# Mutating a nanobody against a bacterial cytochrome c

The target was cytochrome c from Gammaproteobacteria.

Target sequence: MGQPTASGGTRVVRLFSDPEMIARGARVYRENCARCHGERGEGAPNWRQRGPDGKWPPPPLNGTGHTWHHPLAALRMTIRKGTLAIGGSMPPWKDKLSDEDIDAVIAWFQSQWPDEVYQAWEGIEARARRRASGG

Starting nanobody, numbered sequentially along the chain: DVQLVESGGGLVQPGGSLRLSCVASGFTFSDYEIGWVRQAPGKGLEWVSEIFNSRLIHYADSVKGRFAISRDNAKNTLYLQMNRLKPEDTAVYYCARGEIDRGYIEYAGQGTQVTVSS

Every structure and every effect on binding described here was predicted by computation, not measured.

## Trial 1: phenylalanine 52 to arginine, tyrosine 104 to asparagine

The binder's Phe52 lay against the target's Trp68 and Ala120, while its Tyr104 had no steady partner. With arginine and asparagine in their places, predicted affinity fell sharply. The nanobody could no longer be placed reliably, so there were no new contacts to inspect. A charge probably suited that nonpolar patch badly, although the two mutations were not separated.

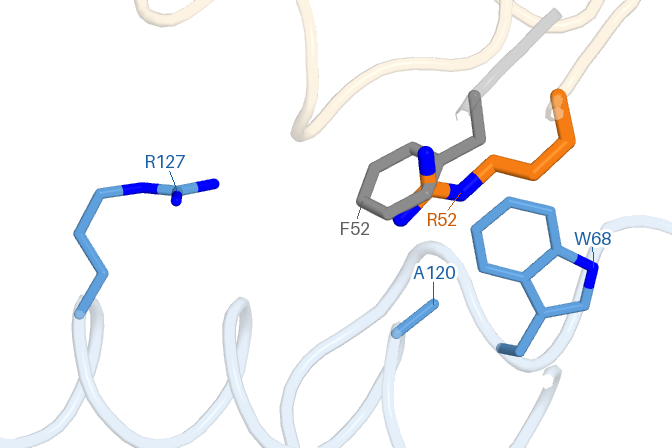
Phenylalanine 52 to arginine, with the old side chain gray, the new one orange, and target residues Trp68, Ala120 and Arg127 blue. Throughout, dashed lines are the polar contacts of just the one model drawn; the description keeps to bonds found in a majority of the models.

## Trial 2: arginine 102 to asparagine

Before becoming asparagine, the binder's Arg102 rested on the target's Arg48, Trp56 and His66. The mutant came out behind in the prediction. Asn102 kept the first two contacts but lost His66, which the neighbouring binder Asp101 now leaned on. The shorter side chain may have covered this surface less well.

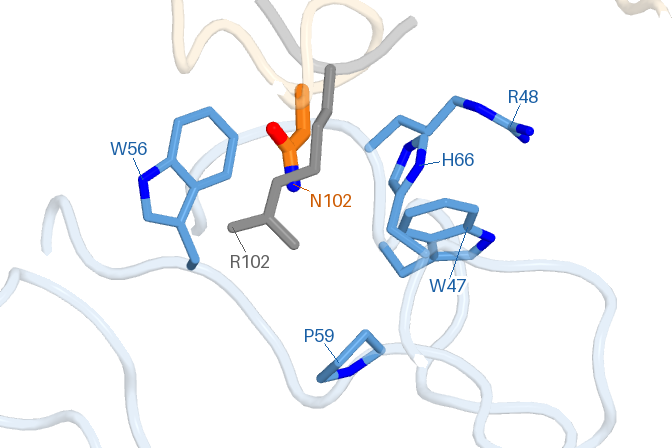
Arginine 102 to asparagine, with target Arg48, Trp56 and His66.

## Trial 3: isoleucine 100 to aspartate

Aspartate replaced the binder's Ile100, which had no lasting contact with the target. The modelled interface improved, and this became the working design.

The backbone of Asp100 hydrogen-bonded to target His66, and the nanobody shifted. Binder Trp47 settled against target Arg48, while binder Glu50 gained a salt bridge to that arginine and a hydrogen bond to His66. Binder Asp101 let go of Arg48. The benefit plausibly came from this rearrangement more than from any direct bond by the new carboxylate.

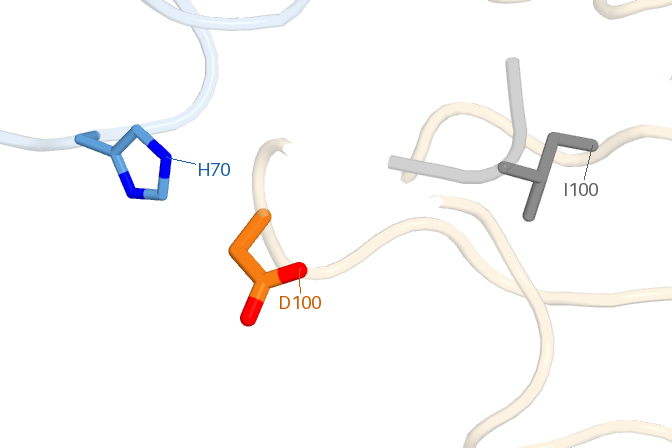
Isoleucine 100 to aspartate near target His70, with the old binder laid onto the new pose.

## Trial 4: phenylalanine 52 to isoleucine

The binder's Phe52, still against target Trp68 and Ala120, was changed alone to isoleucine. This was predicted to be very harmful, and no dependable binding arrangement emerged. Hydrophobicity alone was apparently insufficient: a short, branched side chain probably could not replace the reach and flat face of a ring.

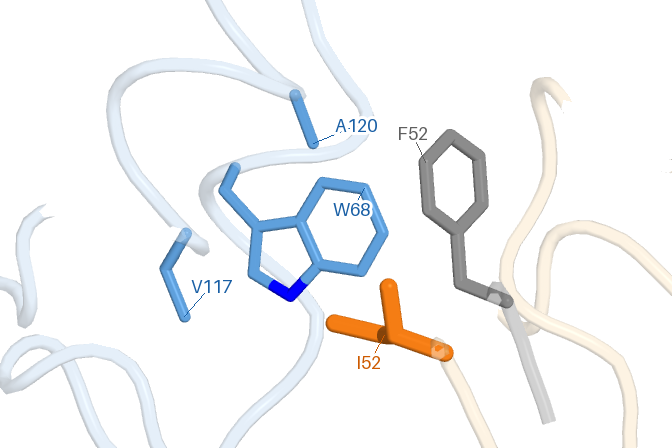
Phenylalanine 52 to isoleucine, with target Trp68, Val117 and Ala120.

## Trial 5: phenylalanine 52 to tyrosine, leucine 56 to isoleucine, glycine 98 to serine

The binder's Phe52 touched target Trp68 and Ala120, its Leu56 touched target Trp68, Glu116 and Val117, and its Gly98 grazed target His69. The triple mutant was a better predicted binder and was carried forward.

Tyr52 and Ile56 kept their predecessors' partners, and Ser98 added a hydrogen bond to target His66. Preserving the ring and the nonpolar packing while adding a polar contact may explain the gain, but no single mutation could be credited.

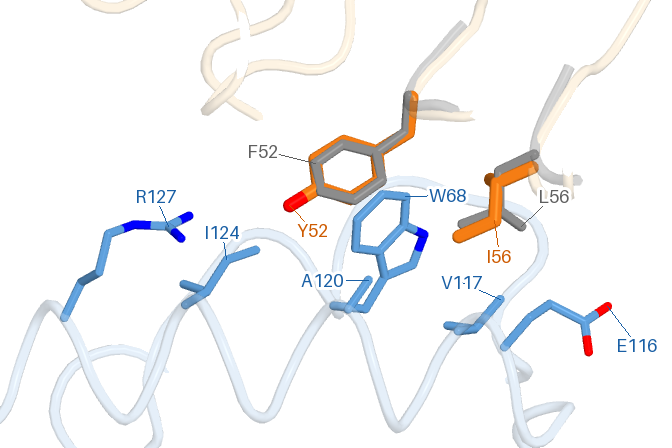
Leucine 56 to isoleucine and phenylalanine 52 to tyrosine, with target Trp68, Glu116, Val117 and Ala120.

## Trial 6: tyrosine 104 to aspartate

The binder's Tyr104, by now resting on target His66, was exchanged for aspartate. Predicted affinity hardly moved, and the working design stayed as it was. Asp104 lay against target Trp56 instead. Binder Glu99 gained backbone hydrogen bonds to target His69 and His70, and binder Asp101 bonded to the backbone of target Thr67, while binder Ser98 lost its bond to His66. Gains and losses seemed to cancel.

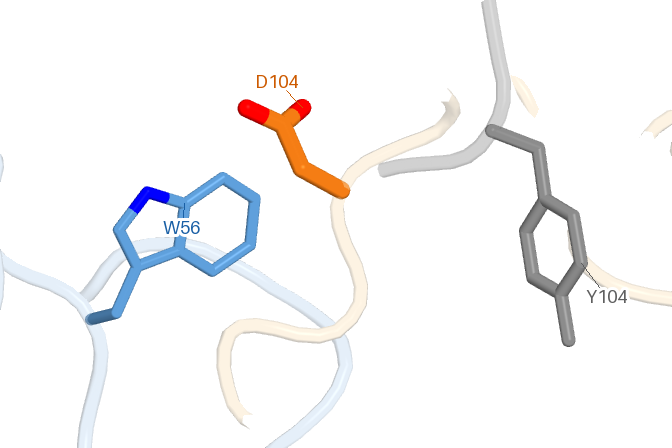
Tyrosine 104 to aspartate near target Trp56, with the old binder laid onto the new pose.

## Trial 7: glutamate 33 to methionine, glutamate 99 to tyrosine, aspartate 101 to glutamate

The binder's Glu33 sat against target Trp68 and His69, hydrogen-bonding to the histidine. Its Glu99 brushed target His70, and its Asp101 touched target Pro59. With all three replaced, the modelled interface deteriorated badly.

Met33 kept the packing without the hydrogen bond, Tyr99 only skimmed His69 and His70, and Glu101 stayed on Pro59. Binder Asp100 also lost its backbone bond to target His66. The missing polar contacts were a likely cause, though any of the mutations could have contributed.

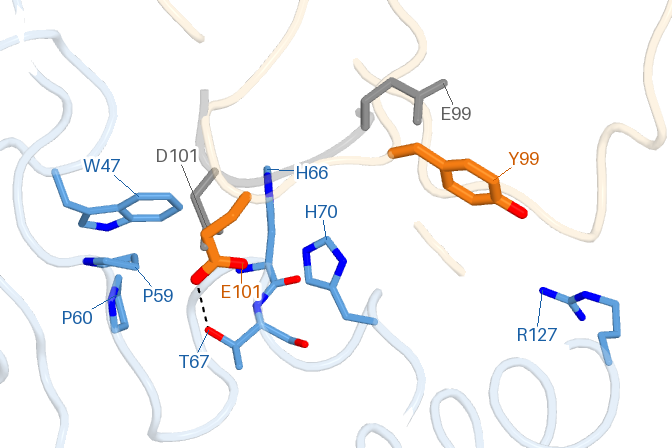
Aspartate 101 to glutamate and glutamate 99 to tyrosine, with target Pro59, His66 and His70.

## Trial 8: aspartate 31 to glutamate, arginine 55 to tyrosine, arginine 102 to serine

The binder's Asp31 and Arg55 formed salt bridges with target Arg127 and Glu116 respectively, and its Arg102 lay on target Trp56. Together the mutations were predicted to be harmless, but they brought no advantage and were not kept.

Glu31 preserved its salt bridge, Tyr55 touched Glu116 without the charge pairing, and Ser102 still met Trp56. Binder Ser98 lost its bond to target His66. New contacts may have compensated: binder Glu99 and Asp101 hydrogen-bonded to target His70, and binder Tyr104 reached Trp56.

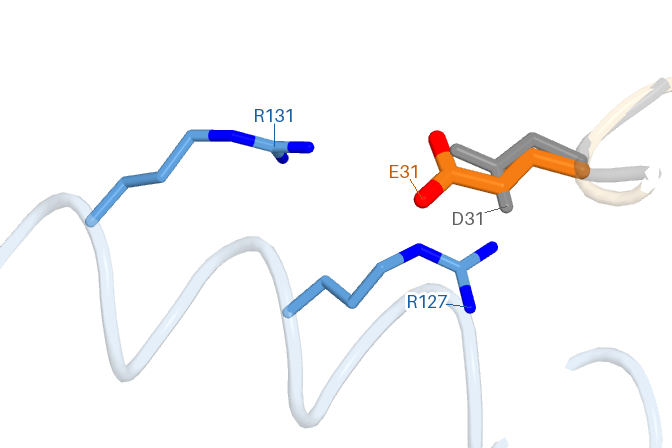
Aspartate 31 to glutamate, with target Arg127 and Arg131.

## Trial 9: glutamate 50 to leucine

Leucine took the place of the binder's Glu50, which paired with target Arg48 and hydrogen-bonded to target His66. The result was a far poorer predicted binder.

Leu50 made only glancing contact with either residue, and binder Trp47 came away from Arg48. Fresh contacts from binder Glu33 to His66, and from binder Asp101 to His66 and target Thr67, did not make up the loss. This polar site appeared to need the carboxylate, since leucine offers neither charge nor side-chain hydrogen bonds.

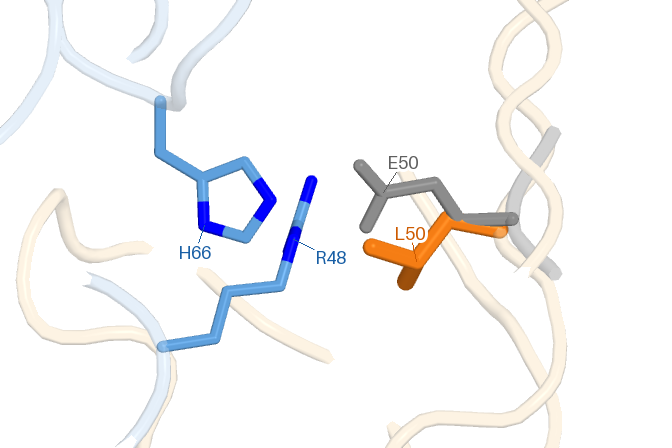
Glutamate 50 to leucine, with target Arg48 and His66.

## Trial 10: histidine 58 to arginine, tyrosine 104 to serine

The binder's His58 had no consistent partner, and its Tyr104 leaned on target His66. The double mutant came out ahead in the prediction and became the working design.

Arg58 lay against target Thr64 and hydrogen-bonded to the backbone of target Gly63 and Thr64. Ser104 made no steady contact, and binder Ser98 lost its hydrogen bond to His66. Arginine's length and hydrogen-bond donors suit exposed loop carbonyls, a plausible source of the gain, although it was not tested alone.

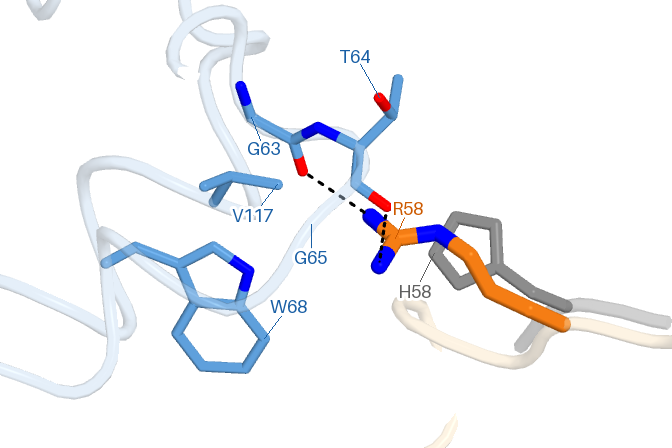
Histidine 58 to arginine, with target Gly63, Thr64 and Gly65.

## Trial 11: glutamate 33 to serine

The binder's Glu33, which touched target Trp68 and His69 and bonded to the latter, was shortened to serine. Predicted affinity fell. Ser33 retained the hydrogen bond but lost the packing against both rings, suggesting that the body of the glutamate mattered as well as its polar tip.

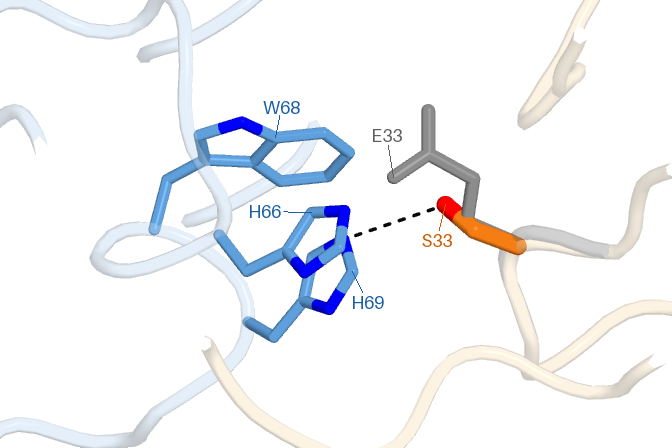
Glutamate 33 to serine, with target His66, Trp68 and His69.

## Trial 12: glutamate 33 to tyrosine, tyrosine 52 to threonine, arginine 102 to leucine

The binder's Glu33 and Tyr52 shared target Trp68 and also touched target His69 and Ala120 respectively, while its Arg102 rested on target Trp56. This variant finished far behind in the prediction, and its position on the target was uncertain. Losing the ring at 52 was a reasonable suspect, given the earlier isoleucine result, but the other mutations may have added to the damage.

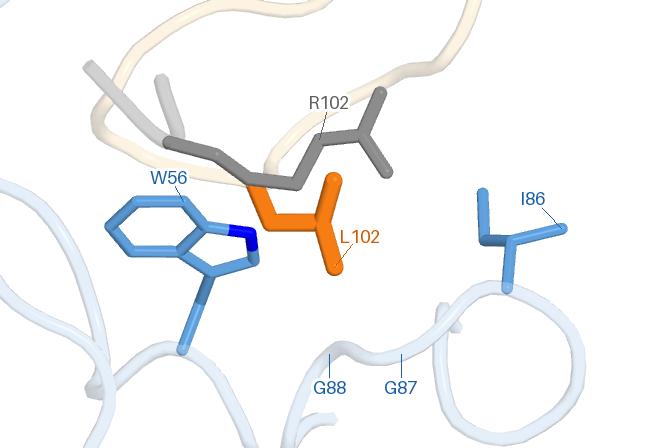
Arginine 102 to leucine, with target Trp56, Ile86, Gly87 and Gly88.

## Trial 13: arginine 58 to tyrosine, aspartate 100 to proline, aspartate 101 to serine

The binder's Arg58 held the target backbone at Gly63 and Thr64. Its Asp100 bonded to target His66 and touched target His70, and its Asp101 met target Pro59. Replacing all three was predicted to be severely harmful.

Tyr58 merely brushed the target's Gly63, Thr64 and Trp68. Pro100 and Ser101 both made backbone bonds to His70, leaving His66 and Pro59. The lost bonds at 58 probably mattered, and proline, which is rigid and lacks a backbone NH, may also have disturbed the binder's loop.

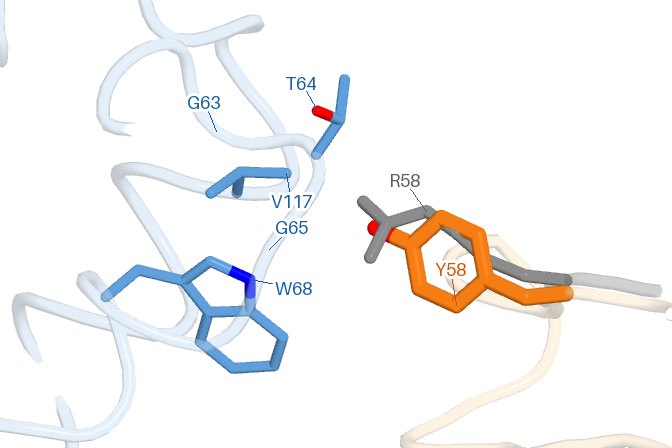
Arginine 58 to tyrosine, with target Gly63, Thr64 and Trp68.

## Trial 14: tyrosine 52 to phenylalanine, serine 98 to glycine, aspartate 101 to serine

The binder's Tyr52 contacted target Trp68 and Ala120, and its Asp101 contacted target Pro59. Its Ser98 touched target His66 and made a backbone bond to target His69. The mutant came out about level in the prediction and was not adopted.

Phe52 kept both partners, suggesting that the hydroxyl was dispensable. Gly98 and Ser101 scarcely reached the target, and binder Asp100 lost its backbone bond to His66. The contacts did not explain why these losses cost so little.

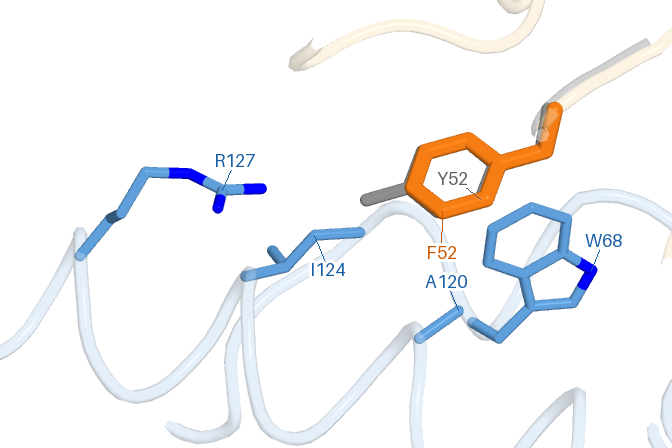
Tyrosine 52 to phenylalanine, with target Trp68, Ala120 and Ile124.

## Trial 15: aspartate 31 to threonine, glutamate 33 to aspartate, glycine 103 to threonine

The binder's Asp31 formed salt bridges with target Arg127 and Arg131, its Glu33 engaged target Trp68 and His69, and its Gly103 had no regular contact. With the three mutations, the modelled interface deteriorated.

Asp33 preserved the glutamate's contacts, but neither threonine held on to the target, and binder Arg102 came close to target Arg50. Lost salt bridges and repulsion between the arginines were both plausible causes.

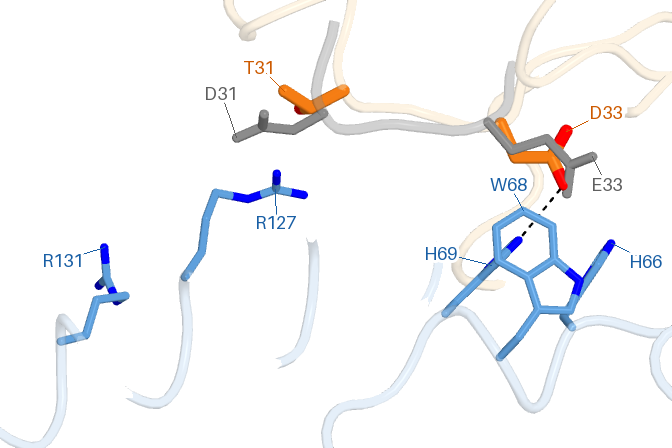
Glutamate 33 to aspartate and aspartate 31 to threonine, with target Trp68, His69, Arg127 and Arg131.

## The final design

The best design was the one from trial 10, a far better predicted binder than the start, with a confidently modelled interface. It carried phenylalanine 52 to tyrosine, leucine 56 to isoleucine, histidine 58 to arginine, glycine 98 to serine, isoleucine 100 to aspartate and tyrosine 104 to serine.

Final sequence: DVQLVESGGGLVQPGGSLRLSCVASGFTFSDYEIGWVRQAPGKGLEWVSEIYNSRIIRYADSVKGRFAISRDNAKNTLYLQMNRLKPEDTAVYYCARSEDDRGSIEYAGQGTQVTVSS

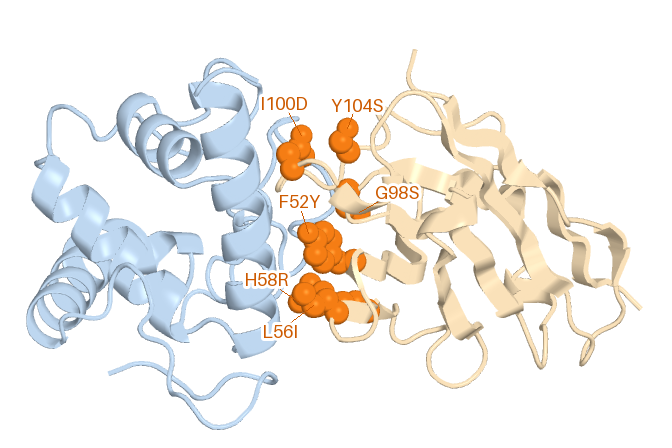
The final complex, with the target pale blue, the binder pale orange, and side chains that differ from the start as orange spheres.

## What the predictions favored for this target

Around the target's Trp68, the predictions favored phenylalanine or tyrosine at binder position 52, an aliphatic side chain at 56, and a residue at 33 that could both pack and hydrogen-bond to target His69, as glutamate did. They also favored acids facing the target's arginines: glutamate at binder position 50 for Arg48 and, less certainly, either acid at 31 for Arg127. Aspartate was preferred over isoleucine at binder position 100, and arginine at 58 appeared to suit the target's backbone at Gly63 and Thr64.

Binder positions 55, 101 and 104 seemed more forgiving, while 102 gave mixed results. The clearest things to avoid were removing the ring at 52, making 50 nonpolar, and cutting 33 back to serine.